# Designing a nanobody against an exposed strand of a PTS EIIB domain

The edge of a β-sheet offers backbone hydrogen bonds that a binder can use only if it arrives in the proper register. Here, such a strand lay between a polar loop and a helix bearing both acidic and basic side chains, so a binder had to reconcile backbone geometry with mixed charges. The target was a PTS EIIB type-2 domain-containing protein from Bacillota.

Target sequence: MLHIVTICGCGMGSSVILKMNAEKALKDLDIEARLEVSDITTGKGAARTADLVLIGRELAYLVQDIDKPIIQLTSFVNKQEIKDKLREYCEANGIKQKL

Starting nanobody: EVQLVESGGGLVQPGGSLRLSCAASGRTSIILYSAWYRQAPGKGRELVAGIRPNGRTNYADSVKGRFTISRDNAKNTLYLQMNSLRPEDTAVYYCAATRSLLFDDDYGDPSNMDYWGQGTLVTVSS

Predicted structure:
Amino acid sequence: MLHIVTICGCGMGSSVILKMNAEKALKDLDIEARLEVSDITTGKGAARTADLVLIGRELAYLVQDIDKPIIQLTSFVNKQEIKDKLREYCEANGIKQKL
Amino acid sequence: EVQLVESGGGLVQPGGSLRLSCAASGRTSIILYSAWYRQAPGKGRELVAGIRPNGRTNYADSVKGRFTISRDNAKNTLYLQMNSLRPEDTAVYYCAATRSLLFDDDYGDPSNMDYWGQGTLVTVSS
Repeated sequence: MLHIVTICGCGMGSSVILKMNAEKALKDLDIEARLEVSDITTGKGAARTADLVLIGRELAYLVQDIDKPIIQLTSFVNKQEIKDKLREYCEANGIKQKL
Repeated sequence: EVQLVESGGGLVQPGGSLRLSCAASGRTSIILYSAWYRQAPGKGRELVAGIRPNGRTNYADSVKGRFTISRDNAKNTLYLQMNSLRPEDTAVYYCAATRSLLFDDDYGDPSNMDYWGQGTLVTVSS
């Protein structure tokens, strides 16, 4: 089971949207994962235990020293971007998924 | 903790060919983009070619059609086949990698790479 940490800014609406869109993308790709939603203050610690980190482009500086794969996103509302980048990650790591 | 080691540099005549290799070791599973950069004397470091996890490649305009990037995942090795070499291709060539899946235009900035090799010199001269 893949452990995914998402890191969002202080906006509560953004973290809900990212969670919903990431969960939808994982379901569409048939990826078995545990999704942990985190914020700027706790996300770095959570990321150290993750298999994969999803983070907004503007926050990427927070995880520069985390020795984990990082997916940078332009928008938490862009469902297709999230899905496409998760698919690309799975292809790189030999994780089976469905279209 | 990823280590990158380049090899295959040397002196070659214009029109000649070289193949560069970059062996990766350590926690290579976290790498999500691999690339070759080069630095000519007195100039900045520039992206030559890169390859994404899904196999998509990108090239600097100056090398399109002459250079080919490829990857052997079983050997954790990145290659750059350089054909039709020109004197302006003379540079130190660096293997680089990042654990970040970025936007396409961000890979041109060397500061976005997390790991660098030591460099291998390519000299194209008659």

All structures and changes in binding described here were predicted by computation, and none was observed in an experiment. Residues are numbered sequentially along each chain, without an antibody numbering scheme.

At the start, the binder's CDR3 paired with the target strand at I70 and Q72. CDR1 met the target loop around D67, and CDR2 met the helix around E88. Each step changed the parent, meaning the best design so far, and was compared with it.

## Step 1: L101Y

Binder L101 made backbone hydrogen bonds with target I70 and Q72, while its side chain rested against I71, K85 and E88. Tyrosine here scored far below the parent. No reliable binding pose emerged, so the cause is uncertain, but the phenol ring may have been too large for the space between strand and helix.

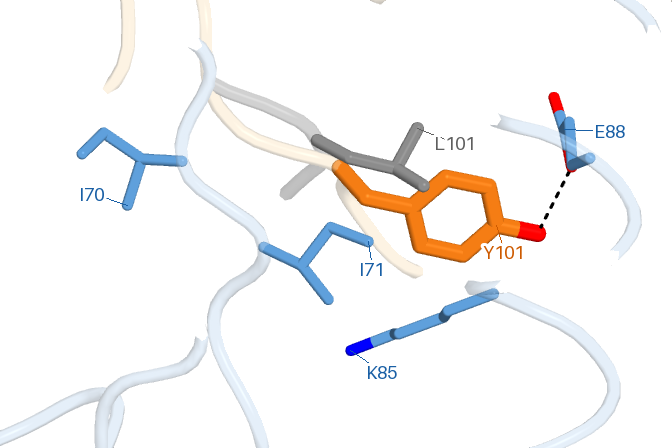
L101Y beside target I70, I71, K85 and E88, with the old side chain gray, the new one orange and target residues blue. These views use one predicted model apiece and draw its polar contacts as dashes; the text counts only contacts that most of the models share.

## Step 2: L101F

The same leucine, lying between target I71 and the helix, became phenylalanine. The design scored below the parent, though by less than the tyrosine variant, and again could not be placed with confidence. Omitting the hydroxyl did not rescue the ring, which suggested that aromatic shape was itself a poor fit.

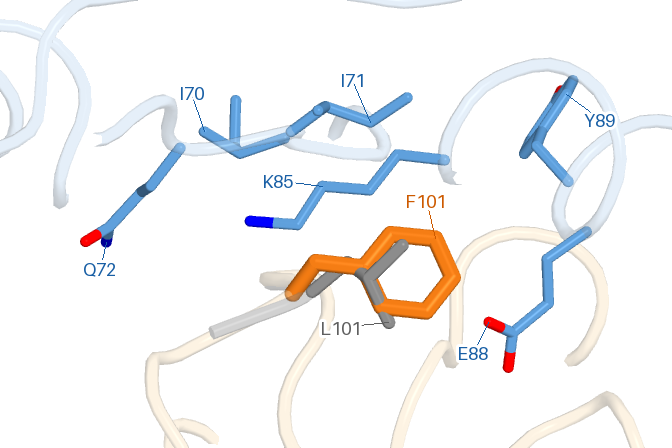
L101F among target I70, I71, Q72, K85, E88 and Y89.

## Step 3: R99K

Binder R99 hydrogen-bonded to the backbone of target V63, Q64, I66 and K68, and paired its own backbone with I70. With lysine, the design scored about level with the parent, which was retained.

K99 kept the bonds to Q64, I66 and I70 and leaned on I70, while the backbone of binder E1 gained a bond to target D67. A flexible cation reaching some of the loop's carbonyls was apparently sufficient.

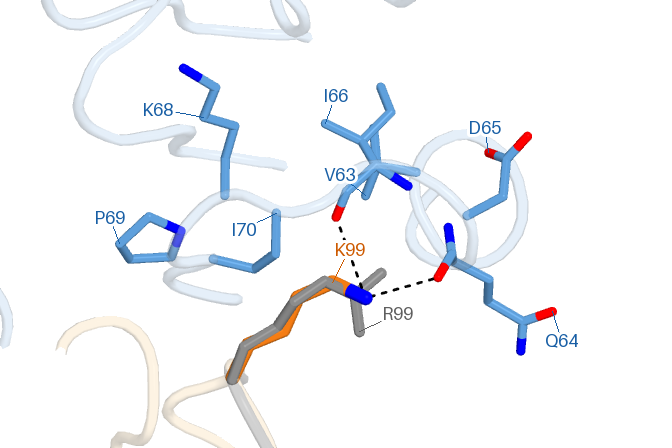
R99K beside the target segment from V63 to I70.

## Step 4: I30S/N54T

Binder I30 lay against target D67 and P69, and binder N54 touched target E88. Replacing them with serine and threonine gave a design that scored far below the parent. It had no dependable pose. Serine may have given up useful nonpolar contact, or branched threonine may have disturbed the CDR2 turn, but their effects could not be separated.

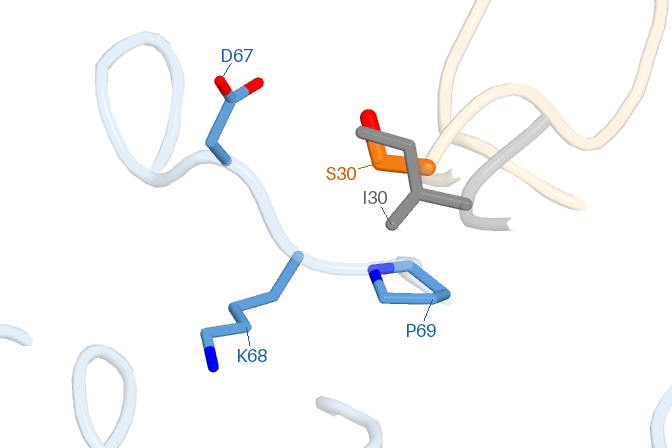
I30S near target D67, K68 and P69.

## Step 5: L102R/D106W

In CDR3, L102 contacted target Q72 and D106 formed a salt bridge with target R57. The double change scored far above the parent and was carried forward.

The new side chains did little to explain this: R102 only grazed target Q72 and K85, and W106 had no lasting target contact. Elsewhere, binder S100 gained a hydrogen bond to target Q72, and the backbone of binder N54 gained one to E88. Binder R99 gained contact with I66 but lost its bond to K68, and L101 lost contact with E88. The benefit may have come from a resettling of the loops.

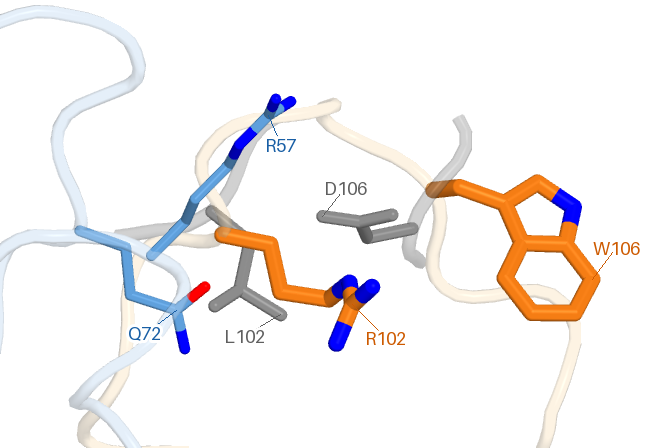
L102R/D106W with target R57 and Q72.

## Step 6: R99K/L101F

In the new parent, binder R99 bonded to the target backbone at V63, Q64, I66 and I70, while L101 paired with the strand and touched I71 and K85. Changed together, they scored far below the parent, and no trustworthy pose was found. Since lysine alone had been neutral and phenylalanine unfavorable, the ring was the likelier cause, although those tests used the earlier parent.

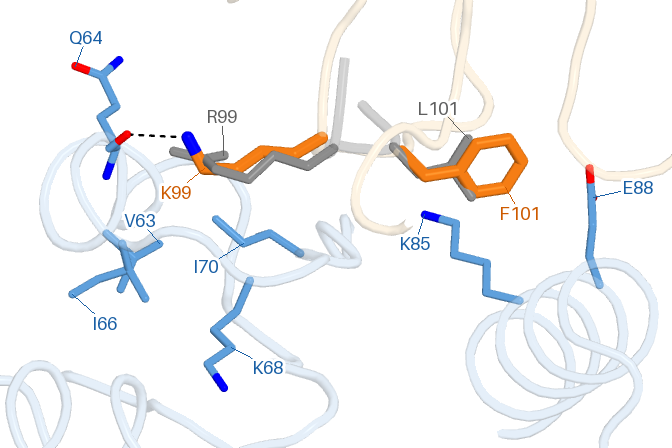
R99K/L101F with target V63, Q64, I66, K68, I70, K85 and E88.

## Step 7: R27Y/N54P

Binder R27 formed a salt bridge with target D67 and bonded to its backbone, while sitting near the like charge of K68. Binder N54 touched target E88 and bonded to it through its backbone. This pair of changes scored far below the parent.

There was no reliable pose to inspect. Tyrosine cannot make a salt bridge, and proline restricts the backbone and removes its amide hydrogen, so either change could have been costly.

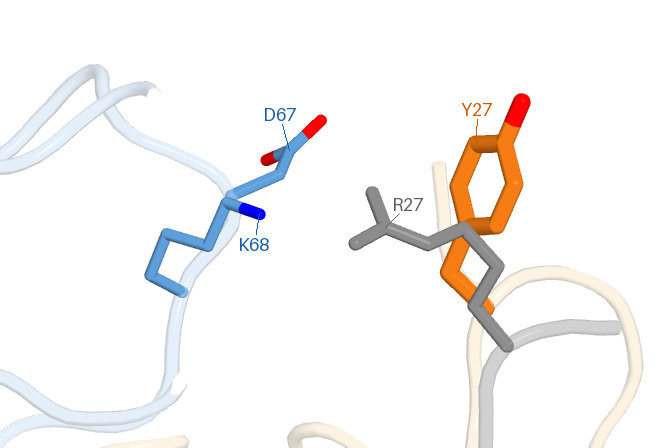
R27Y beside target D67 and K68.

## Step 8: I30N/P53K/S100Y

Binder I30 touched target P69, P53 rested on E88 and A92, and S100 hydrogen-bonded to Q72. The triple change scored far below the parent.

Every new residue nevertheless found a partner. N30 bonded to target D67, K53 to N93, and Y100 to the backbone of A60 while lying against I70 and Q72. However, the serine bond to Q72 and the bond from the N54 backbone to E88 were gone. The new polar contacts may not have repaid those losses and the cost of shedding water.

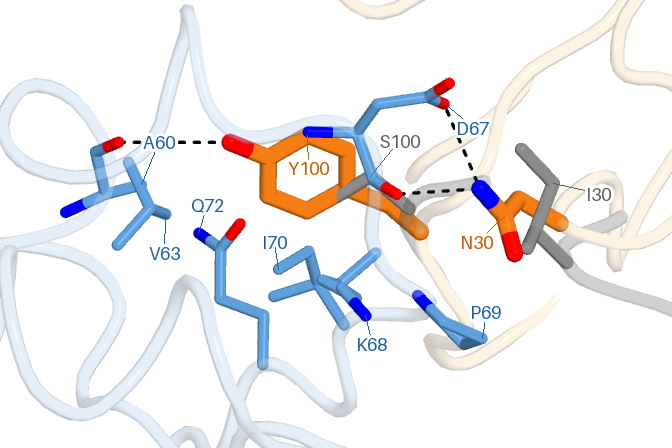
S100Y and I30N with target A60, V63, D67, K68, P69, I70 and Q72.

## Step 9: I30R

Binder I30, in contact with target P69, was changed alone to arginine. The result scored far below the parent and yielded no credible pose. The nearby negative charge of target D67 was evidently not enough to favor arginine in this parent, and no contacts were available to show why.

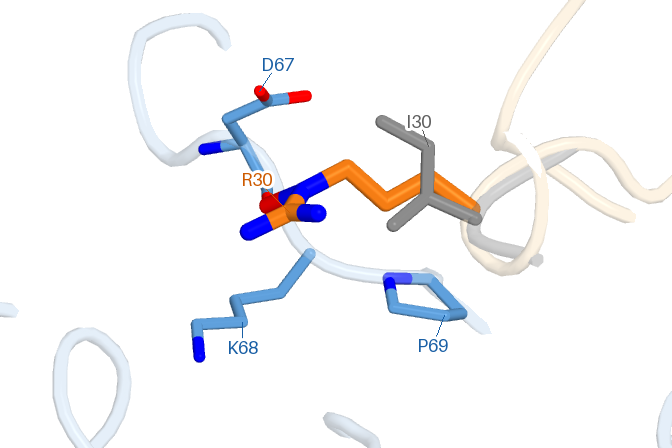
I30R next to target D67, K68 and P69.

## Step 10: I30R/N54S/R102M

Before these changes, binder I30 touched target P69, N54 bonded through its backbone to E88, and R102 only brushed Q72 and K85. The combination scored above the parent and replaced it.

R30 formed a salt bridge with target D67, bonded to its backbone and lay along K68 and P69. S54 kept the backbone bond to E88 and added a side-chain bond. M102 settled against target R57, Q72 and T74, plausibly because a neutral chain could approach R57 without repulsion. Binder W106 now reached Q72 and L101 regained E88, while F103 lost contact with R57. Since I30R alone had fared badly, it apparently depended on one or both accompanying changes.

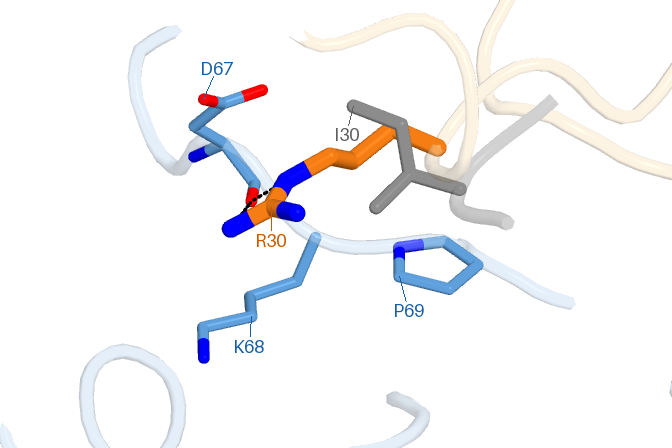
I30R, as part of I30R/N54S/R102M, with target D67, K68 and P69.

## Step 11: R99K

Binder R99 still bonded to the backbone of target V63, Q64, I66 and I70, and touched D67 and K68. Lysine scored roughly even with the parent, so arginine stayed. K99 again preserved the bonds to Q64, I66 and I70, suggesting that the additional reach to V63 mattered little.

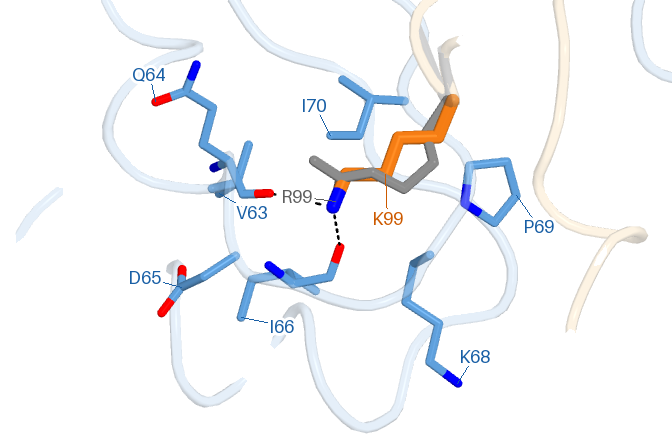
R99K with target V63, Q64, I66, I70 and their neighbors.

## Step 12: R27K/P53S/L101P

Binder R27 made a salt bridge with target D67, P53 touched E88, and L101 paired with I70 and Q72. With all three replaced, the design scored far below the parent and had no well-defined pose. Proline at 101 was a natural suspect, because it cannot donate a backbone hydrogen bond for strand pairing, but this step did not isolate it.

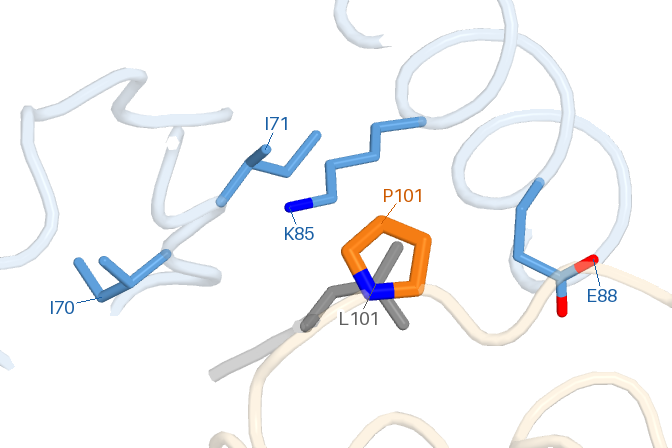
L101P beside target I70, I71, K85 and E88.

## Step 13: P53I/L101I

Binder P53 and L101 both touched target E88, and the leucine also met I71 and K85. Isoleucine at both positions scored far below the parent.

I101 retained the strand pairing and the leucine's neighbors, adding target Y89. I53 contacted A92 in place of E88, and binder S54 lost its backbone bond to E88. That pattern suggested a displaced CDR2 turn, though a penalty from the different branching at 101 could not be excluded.

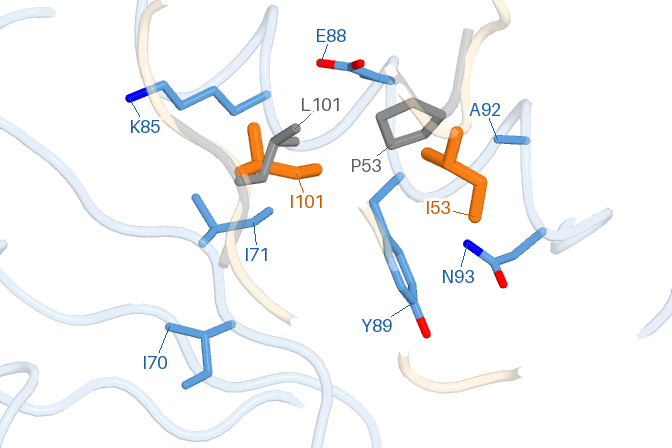
P53I/L101I with target I70, I71, K85, E88, Y89, A92 and N93.

## Step 14: F103D

Binder F103 by now touched only target T74. Aspartate in its place scored above the parent and was kept.

D103 formed a salt bridge with target K85, although it also lay near the negative charge of E81, and binder R99 lost contact with K68. The ion pair probably outweighed both that repulsion and the loss of a lightly engaged aromatic ring.

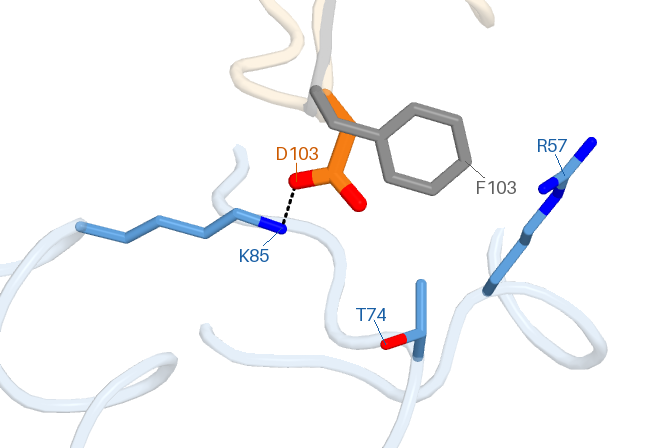
F103D with target R57, T74 and K85.

## Step 15: S29Y/P53H

Binder S29 had no persistent target contact, while P53 lay against target E88. The variant scored far below the parent.

Y29 only skimmed target D67, and H53 touched A92 and bonded to its backbone. Binder R52 lost close packing with E88, and S54 lost its backbone bond to it. A poorer fit around E88 was a plausible cause, though the tyrosine may also have contributed.

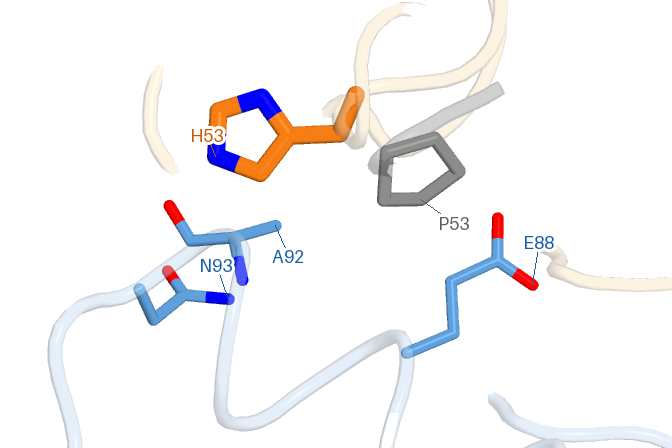
P53H near target E88, A92 and N93.

## Step 16: S100L

Binder S100 sat against target Q72 and hydrogen-bonded to it. Leucine alone scored far below the parent.

L100 touched target I70 and made no bond to Q72. Binder M102 lost contact with R57 and T74, and W106 shifted from Q72 to R57. The larger, nonpolar side chain seemed both to remove a useful hydrogen bond and to unsettle its CDR3 neighbors.

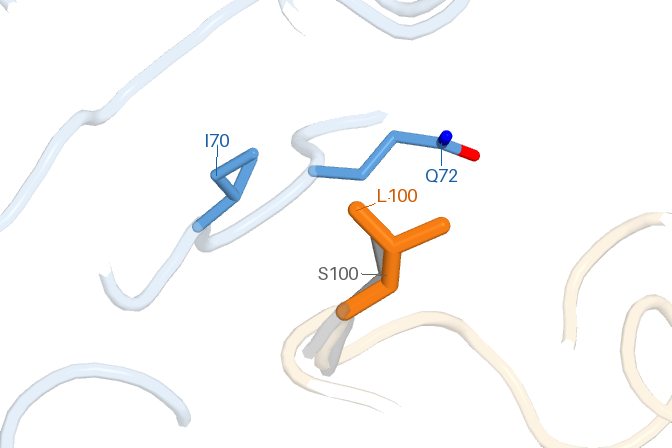
S100L with target I70 and Q72.

## The final design: I30R/N54S/L102M/F103D/D106W

The best design came from step 14 and included the changes that survived from steps 5 and 10. It scored far above the starting nanobody, and its interface was predicted with confidence.

Final nanobody: EVQLVESGGGLVQPGGSLRLSCAASGRTSRILYSAWYRQAPGKGRELVAGIRPSGRTNYADSVKGRFTISRDNAKNTLYLQMNSLRPEDTAVYYCAATRSLMDDDWYGDPSNMDYWGQGTLVTVSS

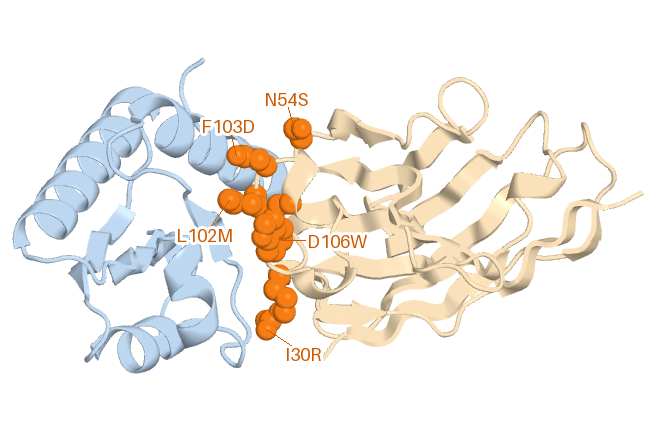
The final complex, with the target pale blue, the binder pale orange and side chains that differ from the start as orange spheres.

## What the predictions favored

The predictions favored a CDR3 whose backbone at 99 and 101 paired with target I70 and Q72. Position 99 accepted either arginine or lysine to meet the backbone of target Q64 and I66. Leucine was preferred at 101, between strand and helix, and a small, hydrogen-bonding serine at 100 suited target Q72. Aspartate at 103, facing target K85, was the only improvement isolated by a single change. Binder M102 and W106 added contact around Q72, but each arrived with other changes.

On the flanks, the best design met target D67 with binder R27 and R30, although R30 was favored only alongside N54S/R102M. Binder L32, never varied, provided nonpolar contact with target P69 and Y89. Target E88 was held by the charge of binder R52, the ring of P53 and the hydrogen bonds of S54.

The predictions argued against aromatic rings at binder position 101 and bulk at 100. Less directly, from combined changes, they argued against proline at 101 or 54 and against replacing R27 or P53. Wherever a design lacking P53 had a readable pose, the backbone bond from position 54 to target E88 was lost. Overall, they favored preserving the strand pairing and the CDR2 turn, with complementary charges placed around them.